Fitting a nanobody to a helical protein surface

A site built mostly from helices has much of its backbone tied up in its own hydrogen bonds, so a binder must contend with a patchwork of oily and charged side chains. The chemical problem is to cover that patchwork without stripping water from polar groups and leaving them unpaired. Here the site belonged to an AMP-binding protein from Mediterranea massiliensis, and the binder was a nanobody of 122 residues. Every structure and binding effect described was computed, not measured.

Target sequence: MKKKNDADMLAVIARASNCHAMRPALVLDDRTYTYQELFGLAGSICETLRNLKEDIIGITAENCIETYASILAVLFSGKTYVMLHPDYPAERNCRIARQSGIGLLLYRHCPKFCVNGNRIQL

Starting nanobody: QVQLVESGGGSVQAGGSLRLSCAASGSDFINFYMGWYRQAPGKQRELVAAISLSGRTNYADFVKGRFTISRDNAKNTVYLQMNSLKPEDTAVYYCKALVITIDETLGIKDYWGQGTQVTVSS

The two are predicted to dock like this:
């Protein structure tokens, strides 16, 4: 993904959060989350990430608010994210992680694949 | 640009109470976290309490239920109610905000207030 396109998308989403904090931002499995909920979680993850050296961050693609909040947090932190998908064979995820240079993995549920580096359960 | 203005500091006898306020002002920002830090002479600045956009709180161990942090998101203001004050609470109290600016360059930034003196006499 190009950094310029990500910045434009982030600005749109950030303005929506600023203007519509209590409005729906995400619907996941019939659960509705507001912009305030999404950005509150993203802010917590940002605080964690800003204290860390890792620039390339893996995110396990789970259908939960933590995944979307992690994407926002990584981008707002000026870092790069790489998605890893639990439904892929573990060897494929491990290869993607190795080739991408992931130094840190963010996840909600413990993945069945390994990455080199640190892991943070959300 | 974001500015933080603290108020509510002063002198009080041990066992007394003070309420600190910190208002964040500016345009085009999202305030992820606000918190209070303190610094006594010759010591490092330390966290006292923090509160997220969603209302989640974090307190330093030395607070032991004596202080309460709250926020008013509509006013971008955080409050610290300090009860049962002790002479060792004497310090300059600083407000901190972790924000994302929505202007030309999206980014996460720390903003600090100028500090407000709290003095607790025996």
């Amino acid at each position: 993904m190009k950094k310029k396109n990500d910045a434009d998308m982030l600005a749109v989403i950030a303005r929506a959060s600023n203007c519509h904090a209590m409005r729906p931002a995400l619907v996941l499995d019939d659960r509705t989350y507001t912009y305030q909920e999404l950005f509150g979680l993203a802010g917590s993850i940002c605080e964690t990430l800003r204290n860390l050296k890792e620039d390339i961050i893996g995110i396990t693609a789970e259908n939960c608010i933590e995944t979307y909040a992690s994407i926002l947090a990584v981008l707002f932190s000026g870092k790069t994210y790489v998605m890893l998908h639990p439904d892929y064979p573990a060897e494929r995820n491990c290869r993607i992680a190795r080739q991408s240079g992931i130094g840190l993995l963010l996840y909600r549920h413990c993945p069945k694949f390994c990455v080199n580096g640190n892991r943070i359960q959300l | 640009q974001v500015q933080l203005v603290e108020s509510g500091g002063g002198s009080v006898q041990a066992g007394g109470s003070l309420r600190l306020s910190c208002a964040a002002s500016g345009s085009d920002f999202i305030n992820f976290y606000m918190g209070w830090y303190r610094q006594a002479p010759g010591k490092q600045r330390e966290l006292v309490a923090a509160i997220s956009l969603s209302g989640r709180t974090n307190y330093a161990d030395f607070v032991k239920g004596r202080f309460t942090i709250s926020r008013d998101n509509a006013k971008n203001t955080v409050y610290l109610q300090m009860n049962s004050l002790k002479p060792e609470d004497t310090a300059v109290y600083y407000c901190k905000a972790l924000v994302i600016t929505i202007d030309e360059t999206l980014g996460i930034k720390d903003y600090w207030g100028q500090g407000t003196q709290v003095t607790v006499s025996s």

Numbering runs sequentially along each chain, not by an antibody scheme. Residues belong to the nanobody unless marked as the target's, and CDR1, CDR2 and CDR3 are its binding loops.

Round 1 changed L to F at position 53, in CDR2. The starting design, serving as the current lead, could not be placed reliably on the target, so the leucine's contacts were unknown. Computed binding went down. The variant could not be placed either, leaving the cost of the aromatic ring unexplained.

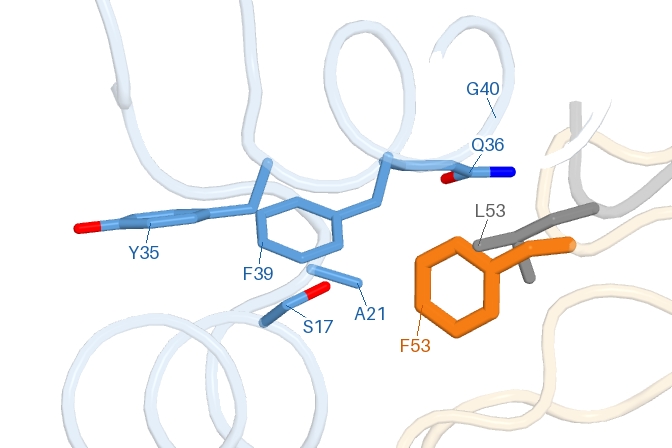
L to F at position 53, with the old side chain gray, the new one orange, and target residues including Y35, Q36 and F39 blue. In every panel, a dashed line is a polar contact in that particular model; the text follows the consensus of the predictions, so the two can differ.

Round 2 changed L to G at position 98, a CDR3 residue with no known partners yet. The predicted effect was negative, and the pose remained uncertain. Glycine removes a side chain and loosens the backbone, either of which might have mattered.

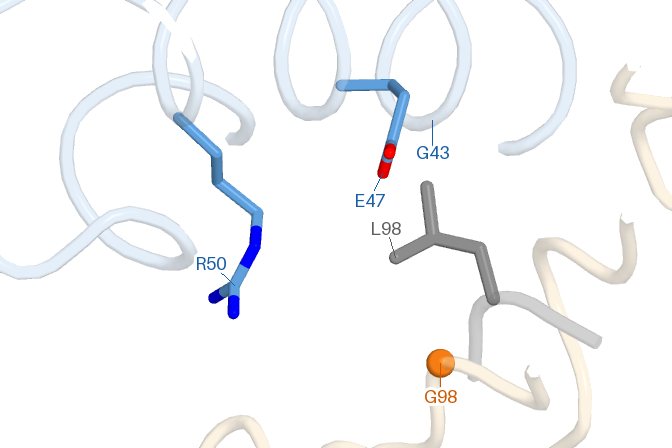
L to G at position 98, with target G43, E47 and R50.

Round 3 combined L to W at position 53 with L to D at position 106, in CDR3. Neither leucine had defined contacts. The variant was a poorer predicted binder. With no reliable pose, the added bulk and the added charge could not be judged separately.

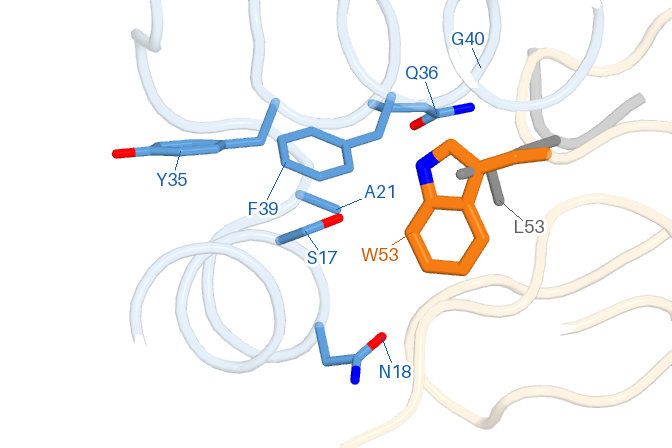
L to W at position 53, with target residues including N18, Y35 and F39.

Round 4 tried L to V at position 106, whose partners were still unknown. Computed binding stayed about level, and the smaller side chain brought no dependable pose. The starting design remained the current lead.

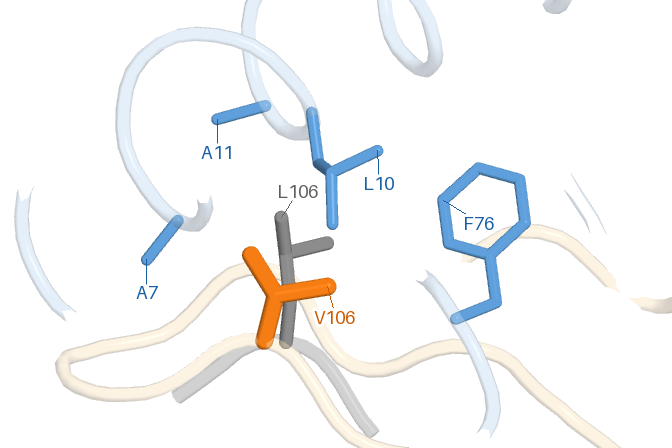
L to V at position 106, with target A7, L10, A11 and F76.

Round 5 changed I to L at position 100 and G to S at position 107, both CDR3 residues without established contacts. The pair was predicted to strengthen binding greatly and was carried forward. A credible pose emerged, with L100 against target F76 and S107 making no lasting contact. Leucine may have fitted the ring better, or serine may have restrained the loop, but neither change was tested alone.

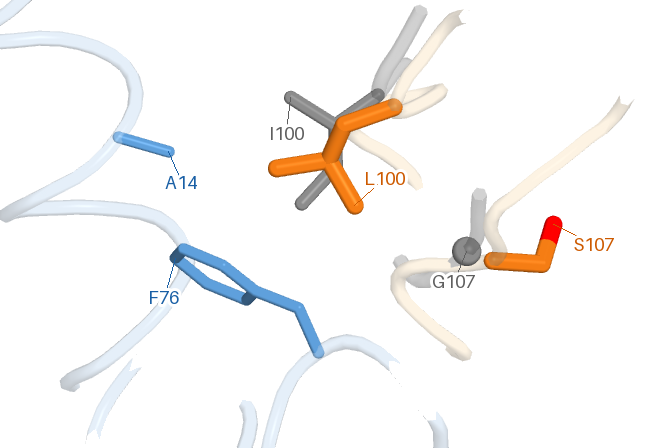
I to L at position 100 and G to S at position 107, with target A14 and F76.

Round 6 changed Y to R at position 33, in CDR1. The tyrosine had hydrogen-bonded to target S44 and rested against target S44 and E47. Computed binding went up, and this became the current lead. R33 lay along target E47 and formed a salt bridge with it. That pairing of opposite charges probably outweighed the loss of the hydrogen bond and of a contact between L106 and target A7.

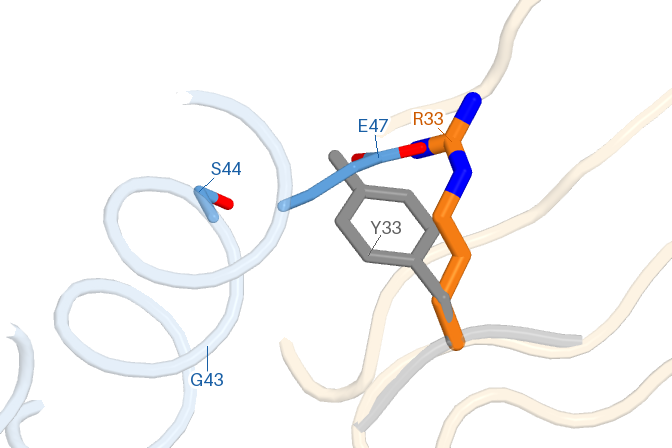
Y to R at position 33, with target G43, S44 and E47.

Round 7 changed I to S at position 108, where the CDR3 isoleucine had nestled against target C46, R50 and F76. The variant was predicted to bind far worse and was dropped. S108 hydrogen-bonded to the backbone of target F76, including through its own backbone, and F32 gained contact with target C46. These additions apparently could not replace the isoleucine's nonpolar packing.

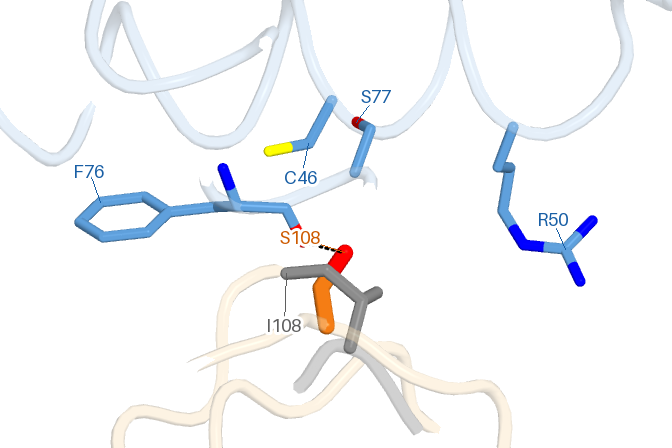
I to S at position 108, with target C46, R50, F76 and S77.

Round 8 paired L to T at position 106 with I to V at position 108. L106 had touched target L10 and F76, and I108 target C46, R50 and F76. The result was a better predicted binder, and both changes were kept. T106 retained the leucine's partners and added target A11. V108 gave up target R50 but held the others and made a backbone-to-backbone hydrogen bond with target F76. Elsewhere, F32 reached target C46, and framework residue N73 lost a hydrogen bond to target Q36. Valine may have allowed backbone pairing while preserving the packing that serine lost, though either change could have supplied the gain.

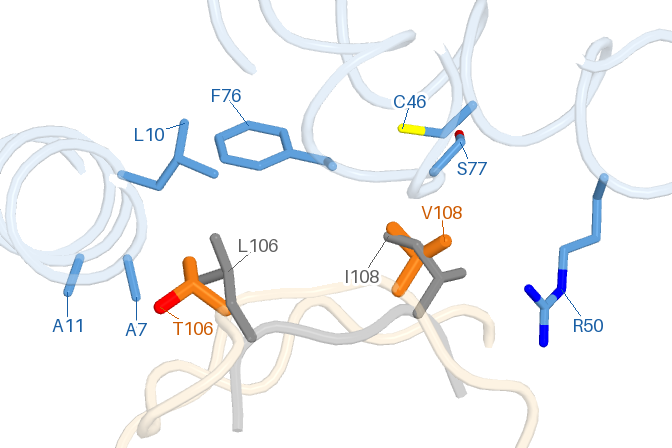
L to T at position 106 and I to V at position 108, with target residues including L10, A11, C46 and F76.

Round 9 changed S to R at position 52, in CDR2, and L to G at position 98. S52 had no consistent partner, whereas L98 lay against target C46, E47 and R50. Computed binding went down sharply, and the pair was discarded. The nanobody could no longer be placed reliably. Losing the leucine was a plausible cause, given round 2, but arginine may have contributed.

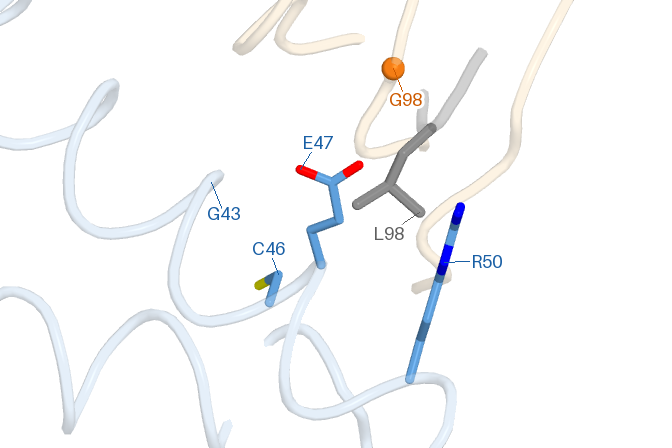
L to G at position 98, with target G43, C46, E47 and R50.

Round 10 changed N to T at position 31, a CDR1 residue with no persistent hold on the target. The predicted effect was positive, and the change joined the current lead. Threonine made no lasting contact either, so the contacts did not explain the gain.

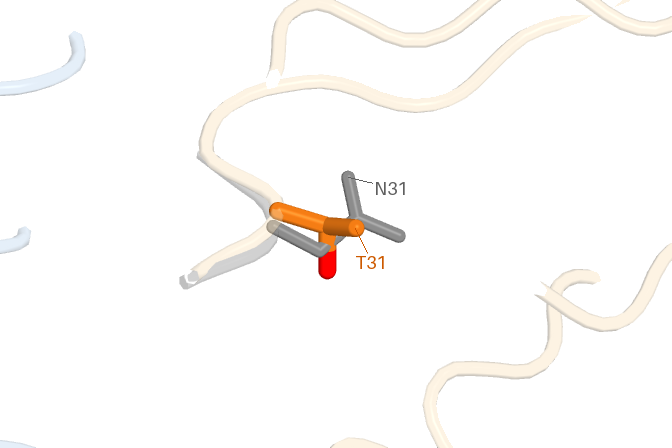
N to T at position 31, with no target residue close enough to be drawn.

Round 11 changed T to Q at position 106, where threonine had sat among target L10, A11 and F76. This was a much poorer predicted binder, so threonine stayed. Glutamine hydrogen-bonded to the backbone of target L75 but packed only against target L10. Although N73 regained its bond to target Q36, F32 lost target F39, L98 lost target C46 and I102 lost target R15. The long polar side chain probably suited this oily patch badly and shifted the wider interface.

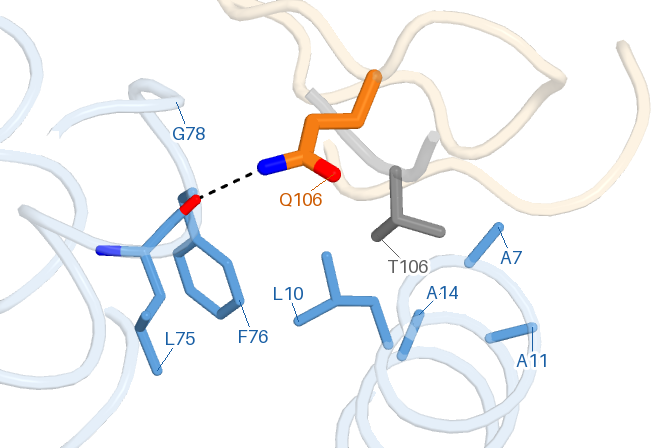
T to Q at position 106, with target residues including L10, A11, L75 and F76.

Round 12 changed S to N at position 107, where serine only grazed target F76. The change was predicted to weaken binding and was not kept. Asparagine also just brushed that residue, and D103 gained a backbone hydrogen bond to target R15. However, R33 lost its salt bridge to target E47, F32 lost target F76 and V108 lost target C46, suggesting an indirect cost.

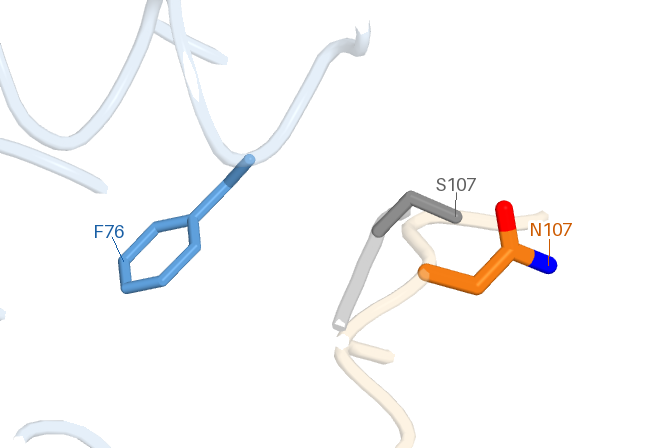
S to N at position 107, with target F76.

Round 13 tried S to I at position 107, again replacing the serine that skimmed target F76. Predicted binding was essentially unchanged, and the current lead stood. Isoleucine packed against that ring and S52 hydrogen-bonded to target E47, while T106 lost target A11 and V108 lost target C46. The gains and losses seem to have cancelled.

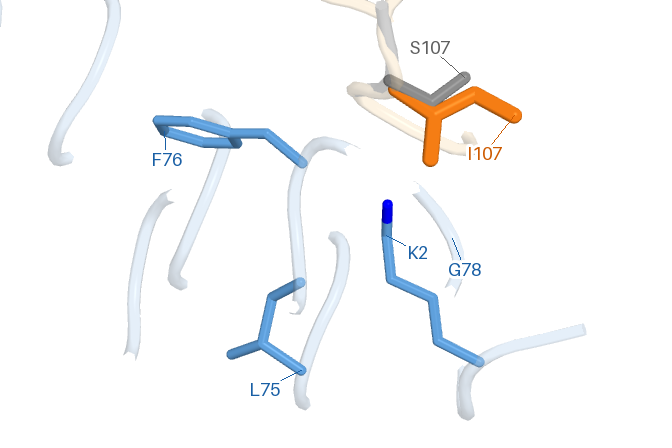
S to I at position 107, with target K2, L75, F76 and G78.

Round 14 combined F to G at position 32, in CDR1, with L to Q at position 53. F32 had spanned target F39, G43, C46 and F76, and L53 had leaned on target F39. The predicted effect was strongly negative, and neither change was retained. No trustworthy pose remained. Both changes removed nonpolar surface facing target F39, a likely cause, though their shares were unknown.

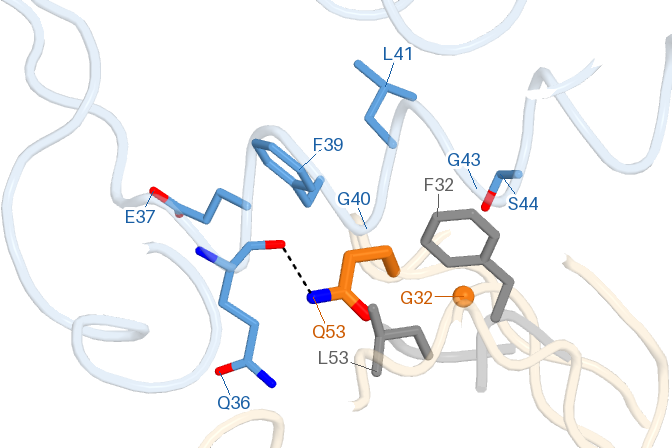
F to G at position 32 and L to Q at position 53, with target residues including F39, G40 and G43.

Round 15 changed F to I at position 32 and E to L at position 104, in CDR3. F32 had covered the patch between target F39 and F76, while E104 scarcely reached target A7. The variant was predicted to bind much worse and was set aside. Its placement was uncertain. Isoleucine may have been unable to replace the broad, flat ring, but an effect of removing the glutamate could not be excluded.

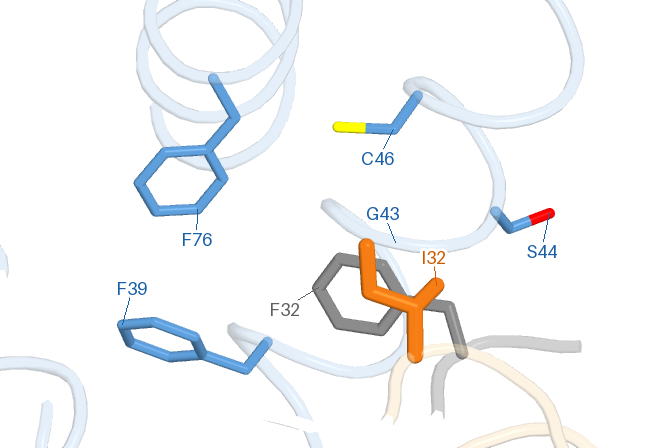
F to I at position 32, with target F39, G43, S44, C46 and F76.

The best design was the one from round 10, a far better predicted binder than the start, with a confidently modelled interface. It carried T31, R33, L100, T106, S107 and V108.

Final nanobody: QVQLVESGGGSVQAGGSLRLSCAASGSDFITFRMGWYRQAPGKQRELVAAISLSGRTNYADFVKGRFTISRDNAKNTVYLQMNSLKPEDTAVYYCKALVLTIDETTSVKDYWGQGTQVTVSS

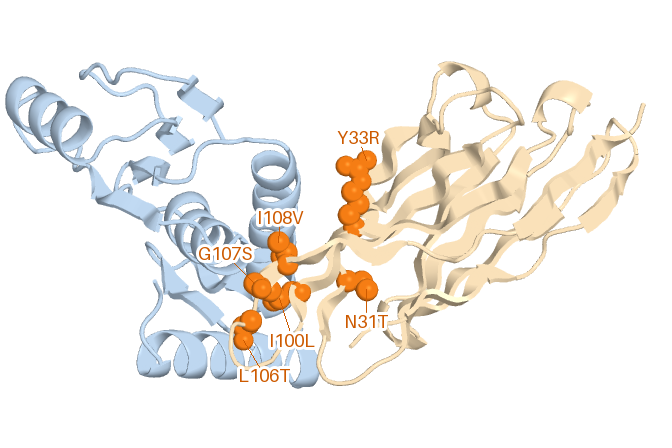
The whole final complex, with the target pale blue, the nanobody pale orange and the side chains that differ from the start as orange spheres.

The predictions favored a nonpolar core around target F39, C46 and F76, covered by an aromatic ring at position 32, leucines at 53, 98 and 100, and a small hydrophobic residue at 108 that also paired with the target backbone. Compact threonine suited position 106, beside target L10 and A11. I30 and I102, never varied, extended the packing around target A14.

Around that core, the models favored complementary charges: R33 with target E47, and the unvaried D28 and D110 with target R15 and R50, respectively. Hydrogen bonds joined F29 to target N18, R56 to target S44 and T105 to target K2. Threonine at 31 was preferred without an evident contact, and serine sufficed at 107.

The predictions argued against glycine at 98, phenylalanine at 53, glutamine at 106, asparagine at 107 and serine at 108, and, from paired changes only, against replacing F32. Above all, they favored keeping close nonpolar packing over trading it for new hydrogen bonds.